Substitutions in a minibinder against a MaoC-like domain-containing protein

The target was a MaoC-like domain-containing protein from a Gammaproteobacteria bacterium.

Target sequence: METKVKSIEDVVFGEELPVYLPDTSLKKSAEFASLVGWEGARFSNHEKAKEEGLAGAMMPGILNQAYFSAMIHRWAPNSTLLSIDTIFRAPVIADQEYSMQATVTDIDEDQRIIEIDLIMSNQKKETRVLGTARIGL

Starting binder sequence: MLEIRYREILDVPISLEKAEENLRAYVELAEDALTNDPHVESFKIKSKVRKSGDLVRVDPDITIKYKDSPPDGSKHLLYRARKFVIE

Folding the sequences together gives this model.
């Protein structure tokens, strides 16, 4: 599935981007945490995270934002991310399965800016993350 | 120049005192990481903890402004994270 957008004139209000399935494994979370210097915390160890009141290790917020950015770039490879604003309404627990969905909610052809609403949900369709991205295209 | 905001609003089944301690530790780690990141122009961290019925609501709210535009993504934590998830 390679429906890609090359210019803002091809974007349709209300368009849904292809669904994105991020790698939310503990291994991936821990490798990222180590890369950025956040070892031994709620991102790398299920037992330590449970001591903090979580159901398990939590995927780092910026890693989840990076997955949203990759989703957008896959859909519109010529785009530039201008901002991303997310709110985590429940933790994204490592070693569980999630899907990301996104919808175009505003198109400003004069400024060449597109606004995209973001949702990350678990297998039960329970929302974990809500957000908005703005891109230049 | 890239601007990122992320916020958590999580209800957890621990004491207010423990949640405050945990959130303080989290904020200290975030401040250290952001202060030492040469690509960060500025950041703001707000944090709140309060009782919410039988649970405790933990609400860190972080805004980050990066020095460089996303096309030079090797300098941005978000772009480093994106490359990490692709490769």
């Amino acid at each position: 599935m390679e429906t890609k957008v090359k210019s803002i004139e091809d974007v349709v209000f209300g368009e849904e981007l292809p669904v994105y399935l991020p790698d939310t494994s503990l291994k991936k979370s821990a490798e990222f945490a180590s890369l950025v210097g956040w070892e031994g915390a709620r991102f790398s160890n299920h037992e330590k995270a449970k001591e903090e009141g979580l159901a398990g290790a939590m995927m780092p917020g910026i890693l989840n934002q990076a997955y949203f950015s990759a989703m957008i770039h896959r859909w519109a490879p010529n785009s530039t991310l201008l901002s991303i604003d997310t709110i985590f309404r429940a933790p994204v627990i490592a070693d569980q399965e999630y899907s990301m969905q996104a919808t175009v909610t505003d198109i400003d052809e004069d400024q060449r800016i597109i606004e995209i609403d973001l949702i990350m949900s678990n297998q039960k369709k329970e929302t974990r993350v809500l957000g908005t991205a703005r891109i230049g295209l | 120049m890239l601007e990122i905001r992320y916020r958590e609003i999580l209800d957890v089944p621990i004491s207010l005192e423990k949640a405050e301690e945990n959130l303080r530790a989290y904020v200290e780690l975030a401040e250290d990481a952001l202060t030492n990141d040469p690509h960060v122009e500025s950041f703001k961290i707000k944090s709140k903890v309060r009782k919410s019925g039988d649970l405790v609501r933990v609400d860190p709210d972080i805004t980050i402004k990066y020095k460089d535009s996303p096309p030079d993504g090797s300098k941005h934590l978000l772009y480093r994270a994106r490359k990490f998830v692709i490769e």

All structures, and all judgments of whether a substitution helped or hurt binding, were computed rather than measured.

In round 1, with Leu78Arg and Arg82Asn in the binder's second helix, the predicted binding verdict was strongly unfavorable. Leu78 had rested against the target's Ile62, Gln65 and Ala66, and Arg82 against its Ser69 and His73. The variant could not be placed reliably. Burying a charge in a largely nonpolar patch may have been costly, though neither substitution was tested alone.

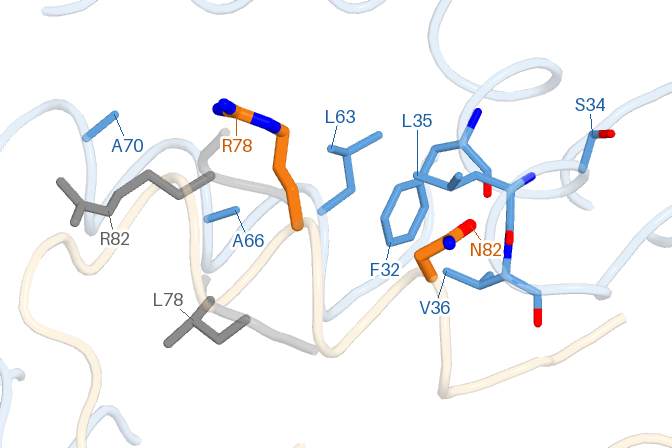
Leu78Arg and Arg82Asn laid onto the earlier design's pose near target Phe32, Leu63 and Ala66, with old side chains gray, new ones orange and target residues blue. Dashes in these pictures mark polar contacts in a single prediction; some don't hold up in repeat predictions, and the text doesn't count them.

Round 2 tried Leu78Gln and Arg82Leu, which ranked about level with the running best for predicted binding. Gln78 kept only target Ile62, while Leu82 lay against target Ser69 and Ala70. A loss at one site may have offset a gain at the other. The starting design remained the running best.

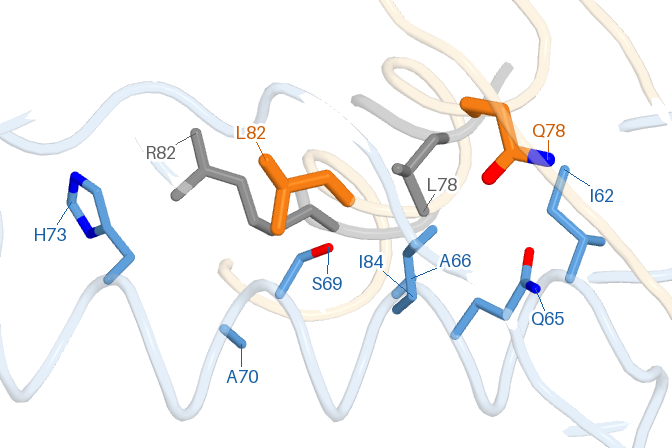
Leu78Gln and Arg82Leu with target Ile62, Gln65, Ala66, Ser69 and Ala70.

In round 3, the sequence containing Arg7Leu was predicted to bind more loosely. This position, in the binder's first strand, kept its backbone hydrogen bonds to target Thr86 and Phe88 and its contact with Ile87, although binder Leu10 lost target Ala90. Arginine's long, charged side chain may have suited the site better, but no specific bond explained the preference.

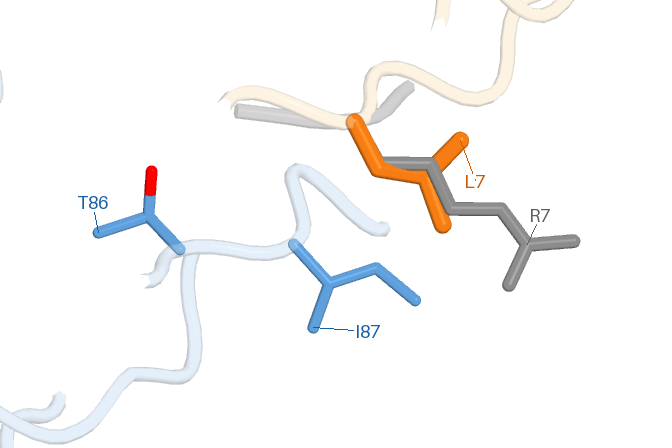
Arg7Leu with target Thr86 and Ile87.

With Arg5Leu and Pro13Ser in round 4, the binder's modelled hold loosened greatly. Arg5 had made backbone hydrogen bonds to target Gln65, Ile84 and Thr86 and lain against Asp85, while the loop residue Pro13 had touched target Gly53. No dependable bound structure emerged, so the damage could not be traced to either substitution.

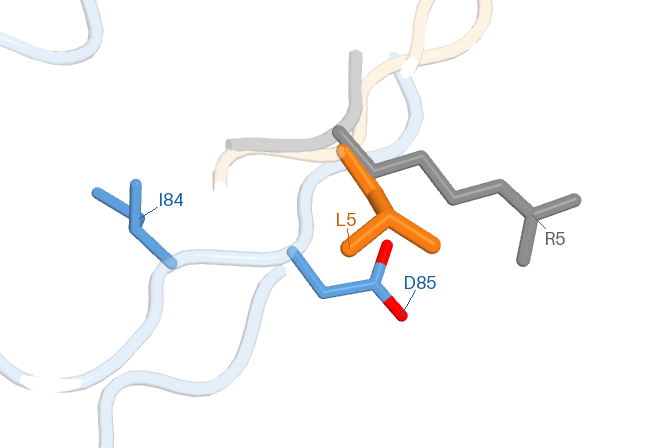
Arg5Leu with target Ile84 and Asp85.

For round 5's Glu3Ser and Arg7Ser variant, predicted binding deteriorated. Both strand positions kept their backbone pairing, Ser3 with target Leu82 and Ile84, and Ser7 with Thr86 and Phe88. Binder Leu10 again lost target Ala90. The resemblance to round 3 suggested that removing Arg7 contributed.

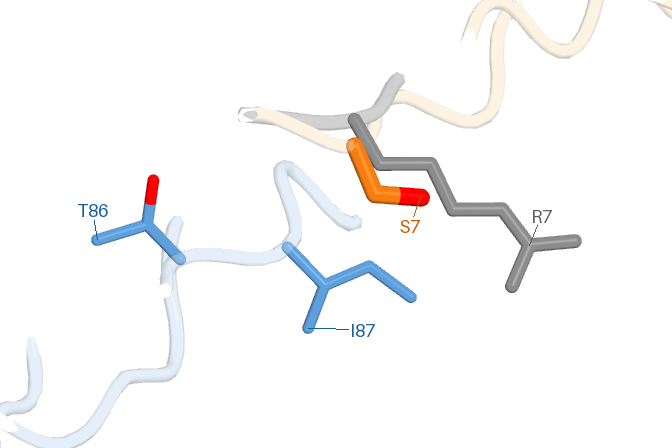
Arg7Ser with target Thr86 and Ile87.

Round 6 made Arg5Met alone, and the computed verdict was unfavorable. Methionine preserved the backbone bonds and still lay against target Asp85. It has a long, flexible side chain but no charge, so the likely loss was arginine's attraction to that acidic neighbor.

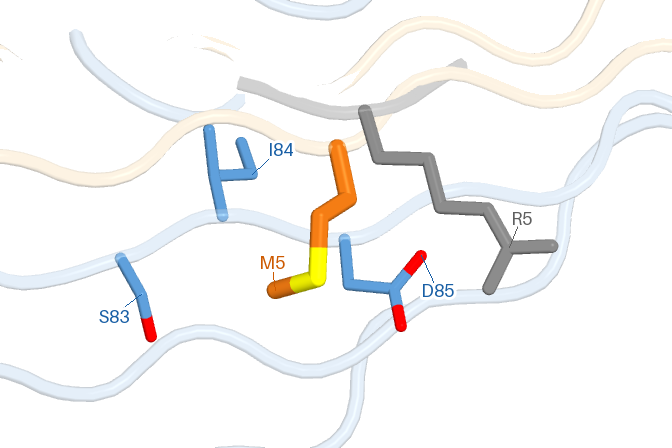
Arg5Met with target Ser83, Ile84 and Asp85.

Benchmarked against the running best, round 7's Glu3Thr and Ile4Val variant ranked higher for predicted binding. Thr3 kept the pairing with target Leu82 and Ile84, Val4 still touched Ile84, and binder Glu8 lost target Phe88. These contacts did not explain the gain, though threonine favors strands and the smaller valine may have fitted more comfortably. Both substitutions were carried forward.

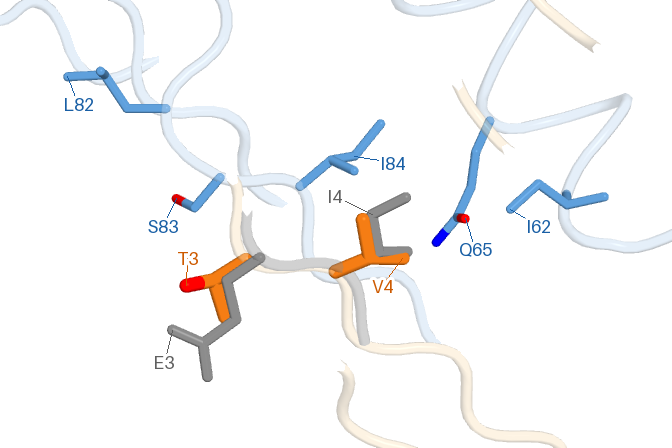
Glu3Thr and Ile4Val with target Ile62, Gln65, Leu82, Ser83 and Ile84.

In round 8, the sequence containing Leu78Phe and Ile86Glu was predicted to bind more tightly. Phe78 retained target Ile62, Gln65 and Ala66 and also reached Ser69 and Leu81. Glu86, in the same helix, gave up isoleucine's contact with target Ala70, while binder Arg82 traded target His73 for Ala66. Fuller filling of the patch by the aromatic ring was a plausible cause, though it was not isolated. Both substitutions joined the running best.

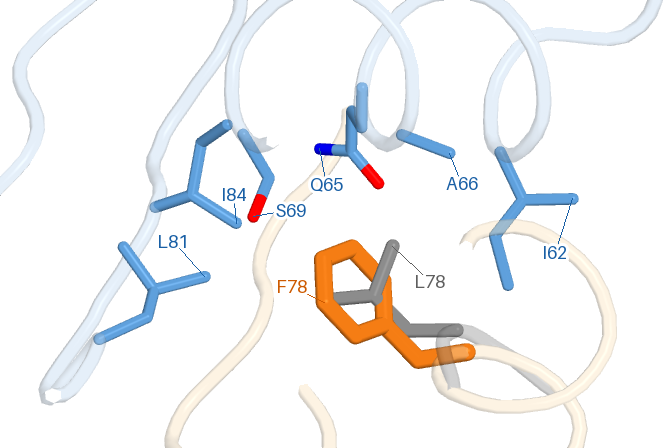
Leu78Phe with target Ile62, Gln65, Ala66, Ser69, Leu81 and Ile84.

With Arg5Asn and Arg82Met in round 9, the predicted hold weakened. In the running best, Arg5 now formed a salt bridge with target Asp85, and Arg82 a hydrogen bond with target Ser69. The replacements lost both, and Met82 also lost target Ala70. Either substitution could have been responsible.

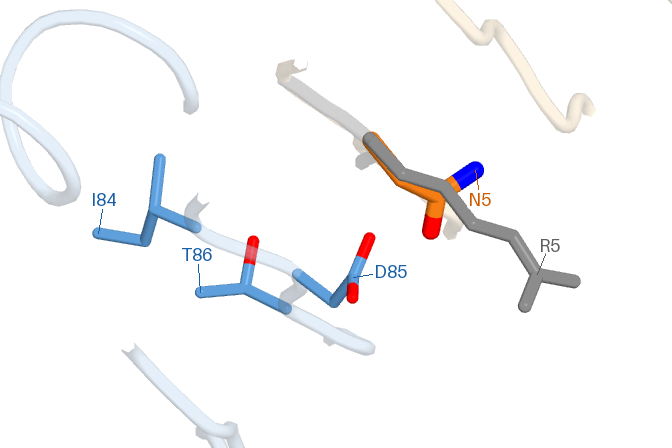
Arg5Asn with target Ile84, Asp85 and Thr86.

For round 10's Arg5Thr variant, computed binding declined. Threonine maintained the backbone bonds but could not form the salt bridge to target Asp85, and a new contact between binder Tyr26 and target Arg42 did not compensate. Together with Arg5Met, this suggested that position 5 needed its positive charge.

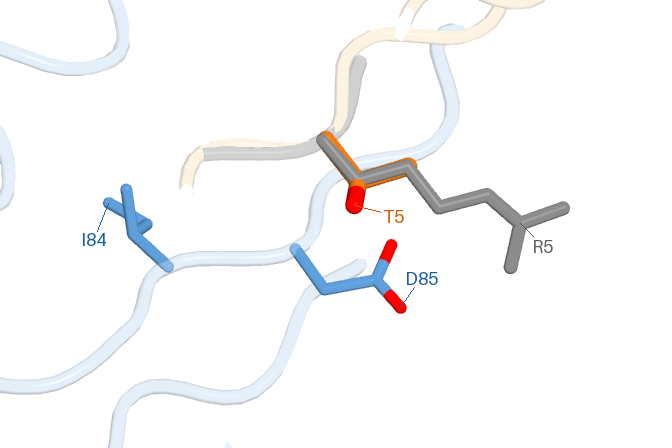
Arg5Thr with target Ile84 and Asp85.

Round 11 reversed an earlier substitution with Thr3Glu, and the predicted verdict was neutral. Either residue paired with target Leu82 and Ile84 through the backbone, so the side chain seemed to matter little. This pointed indirectly to Val4 as the source of round 7's gain. Thr3 stayed.

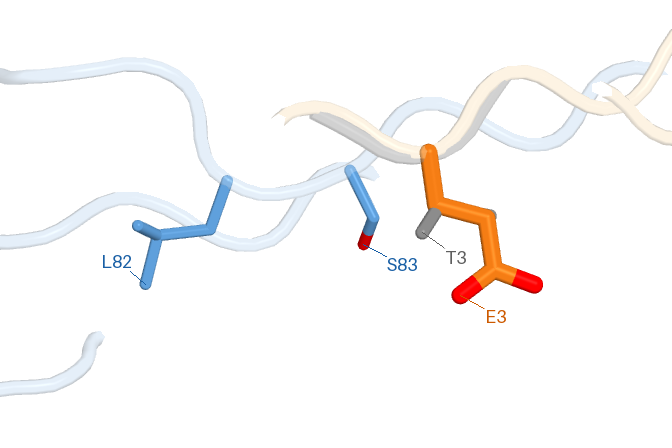
Thr3Glu with target Leu82 and Ser83.

Round 12's Glu8Asp and Ala81Met variant ranked below the running best for predicted binding. The shorter Asp8 lost the strand's salt bridge to target Arg42. In the second helix, Met81 reached beyond target Phe32 to Val36 and Ile62, but binder Leu77 lost target Trp38 and Ile62, and Leu10 lost Ala90. The broken bridge, crowding by methionine, or both may have outweighed the added contacts.

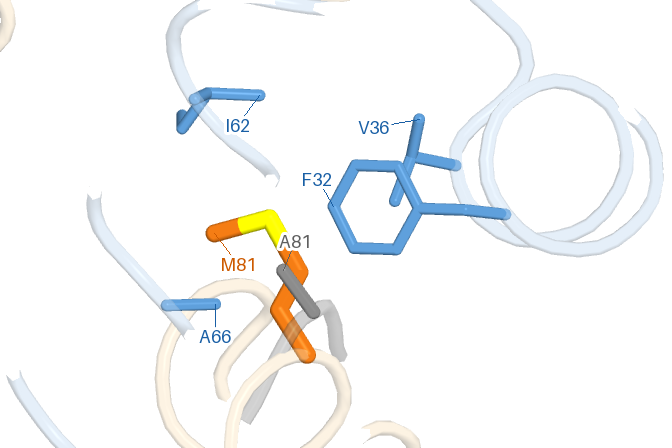
Ala81Met with target Phe32, Val36, Ile62 and Ala66.

In round 13, the sequence containing Arg7Lys and Ile9Tyr was expected to bind less tightly. Both strand positions kept their backbone bonds and their contact with target Ile87, leaving the decline unexplained. Lysine preserved the charge at position 7, so charge there was not enough to protect this variant, though the bulky tyrosine could have been at fault.

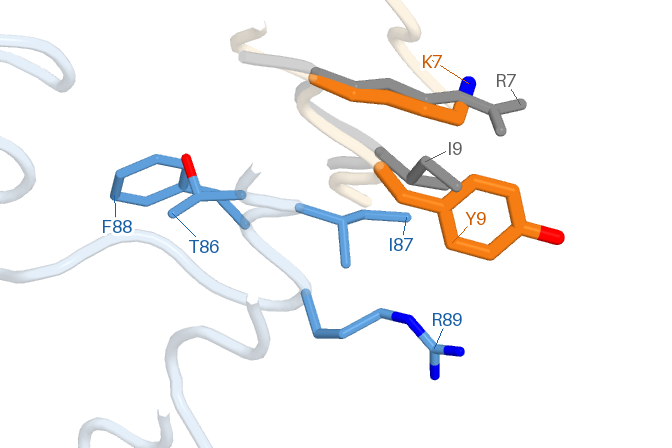
Arg7Lys and Ile9Tyr with target Thr86, Ile87, Phe88 and Arg89.

With Leu77Gly in round 14, the modelled hold tightened. Leu77, in the loop before the second helix, had touched target Val36, Trp38 and Ile62, whereas glycine only grazed Ile62. Binder Phe78 lost target Ile62 and Ala66, and Arg80 lost a hydrogen bond to the backbone of target Leu35. Along the strand, however, Leu2 gained target Ser83, and Glu8 and Leu10 gained Met58. Glycine's small size and backbone freedom may have let the binder settle better. It was carried forward.

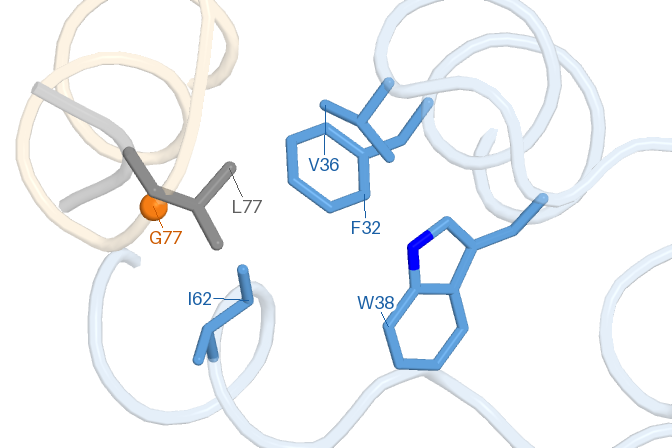
Leu77Gly with target Phe32, Val36, Trp38 and Ile62.

For round 15's Asp72Tyr and Val85Ala variant, predicted binding worsened. Loop position 72 made no lasting target contact with either residue. Ala85, in the second helix, still touched target Ala66 and Tyr67, but presumably filled the space less well than valine. Binder Leu2 also lost target Ser83, and Arg82 lost Ser69.

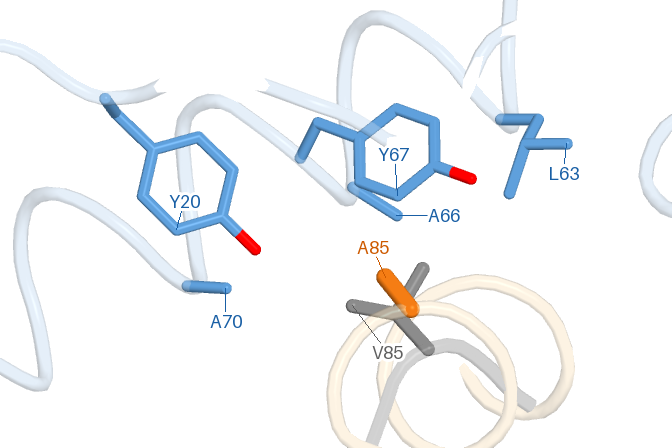
Val85Ala with target Tyr20, Leu63, Ala66, Tyr67 and Ala70.

Round 16 paired Tyr26Glu with Val85Ala, and the computed verdict was unfavorable. Tyr26, in the first helix, had brushed target Arg42 and Phe43, while glutamate made no stable contact. The salt bridges from binder Arg5 to target Asp85 and from Glu8 to Arg42 disappeared, although Arg7 took up Asp85. Its presence in both declines cast suspicion on Val85Ala without isolating it.

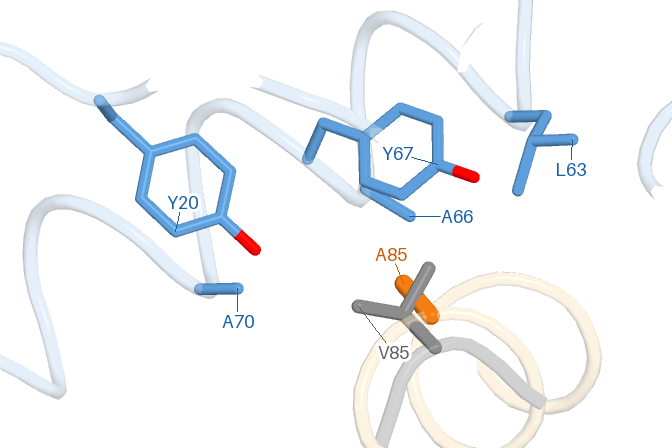
Val85Ala, from the variant also carrying Tyr26Glu, with target Leu63, Ala66 and Tyr67.

Compared with the running best, round 17's Leu2Phe and Lys18Arg variant ranked lower for predicted binding. Phe2 added target Ile84 to leucine's contacts with Leu81, Leu82 and Ser83, while first-helix position 18 skimmed target Glu51 with either residue. Binder Glu8 lost target Met58. The ring may have shifted the strand, but the cause remained unclear.

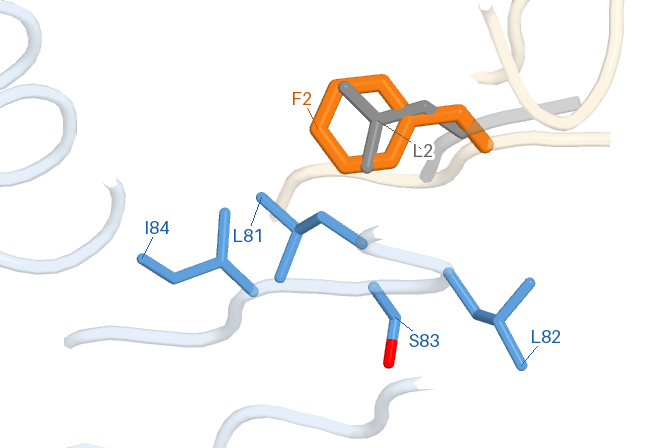
Leu2Phe with target Leu81, Leu82, Ser83 and Ile84.

In round 18, the sequence containing Val4Ala and Phe78Leu was predicted to bind more weakly. Ala4 scarcely reached target Ile84, against which valine had rested. Leu78 touched target Ile62 and Ala66 but gave up Ser69 and Leu81. Both substitutions removed nonpolar bulk near the same part of the target, which probably left it less well filled.

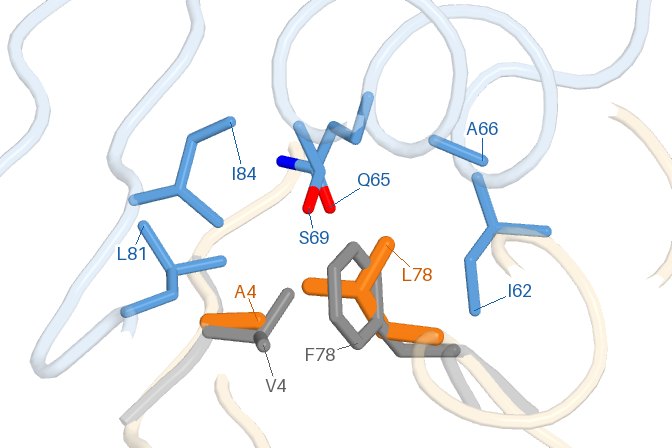
Val4Ala and Phe78Leu with target Ile62, Gln65, Ser69, Leu81 and Ile84.

The best design overall came from round 14 and carried Glu3Thr, Ile4Val, Leu77Gly, Leu78Phe and Ile86Glu. Its predicted binding ranked far above the start's, and its interface was modelled with confidence.

Final binder sequence: MLTVRYREILDVPISLEKAEENLRAYVELAEDALTNDPHVESFKIKSKVRKSGDLVRVDPDITIKYKDSPPDGSKHGFYRARKFVEE

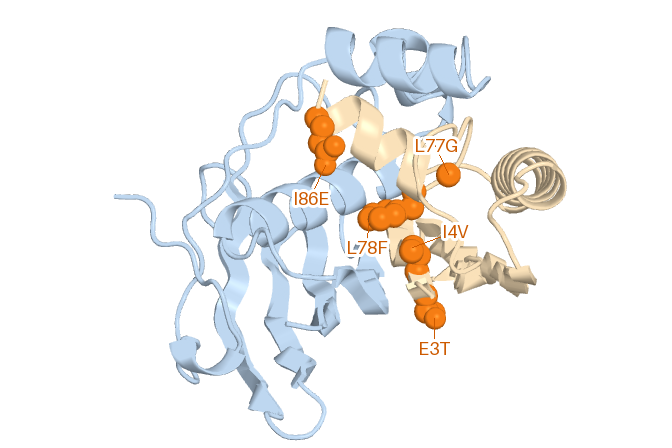
The final complex, with the target pale blue, the binder pale orange and side chains that differ from the start as orange spheres.

The predictions favored a binder whose first strand paired with target Leu82 through Phe88, using the backbone at positions 3, 5, 7 and 9. Position 3 accepted threonine or glutamate, but every variant lacking Arg5, beside target Asp85, or Arg7, beside Ile87, fared worse. On less direct evidence, the predictions favored Glu8 to reach target Arg42, and medium-sized nonpolar residues at binder positions 2, 4 and 9.

For the second helix, they favored glycine at the preceding position 77 and, tentatively, Phe78 against target Gln65, Ser69 and Leu81, a small Ala81 by Phe32, and Val85 against Ala66 and Tyr67. Binder Phe84 also sat against target Phe32, Leu35 and Leu63, but was never varied. The changes to avoid were replacing either strand arginine and, less certainly, putting a charge at position 78, shrinking positions 4 and 85, or adding bulk at 2, 9 and 81 merely to touch more of the target.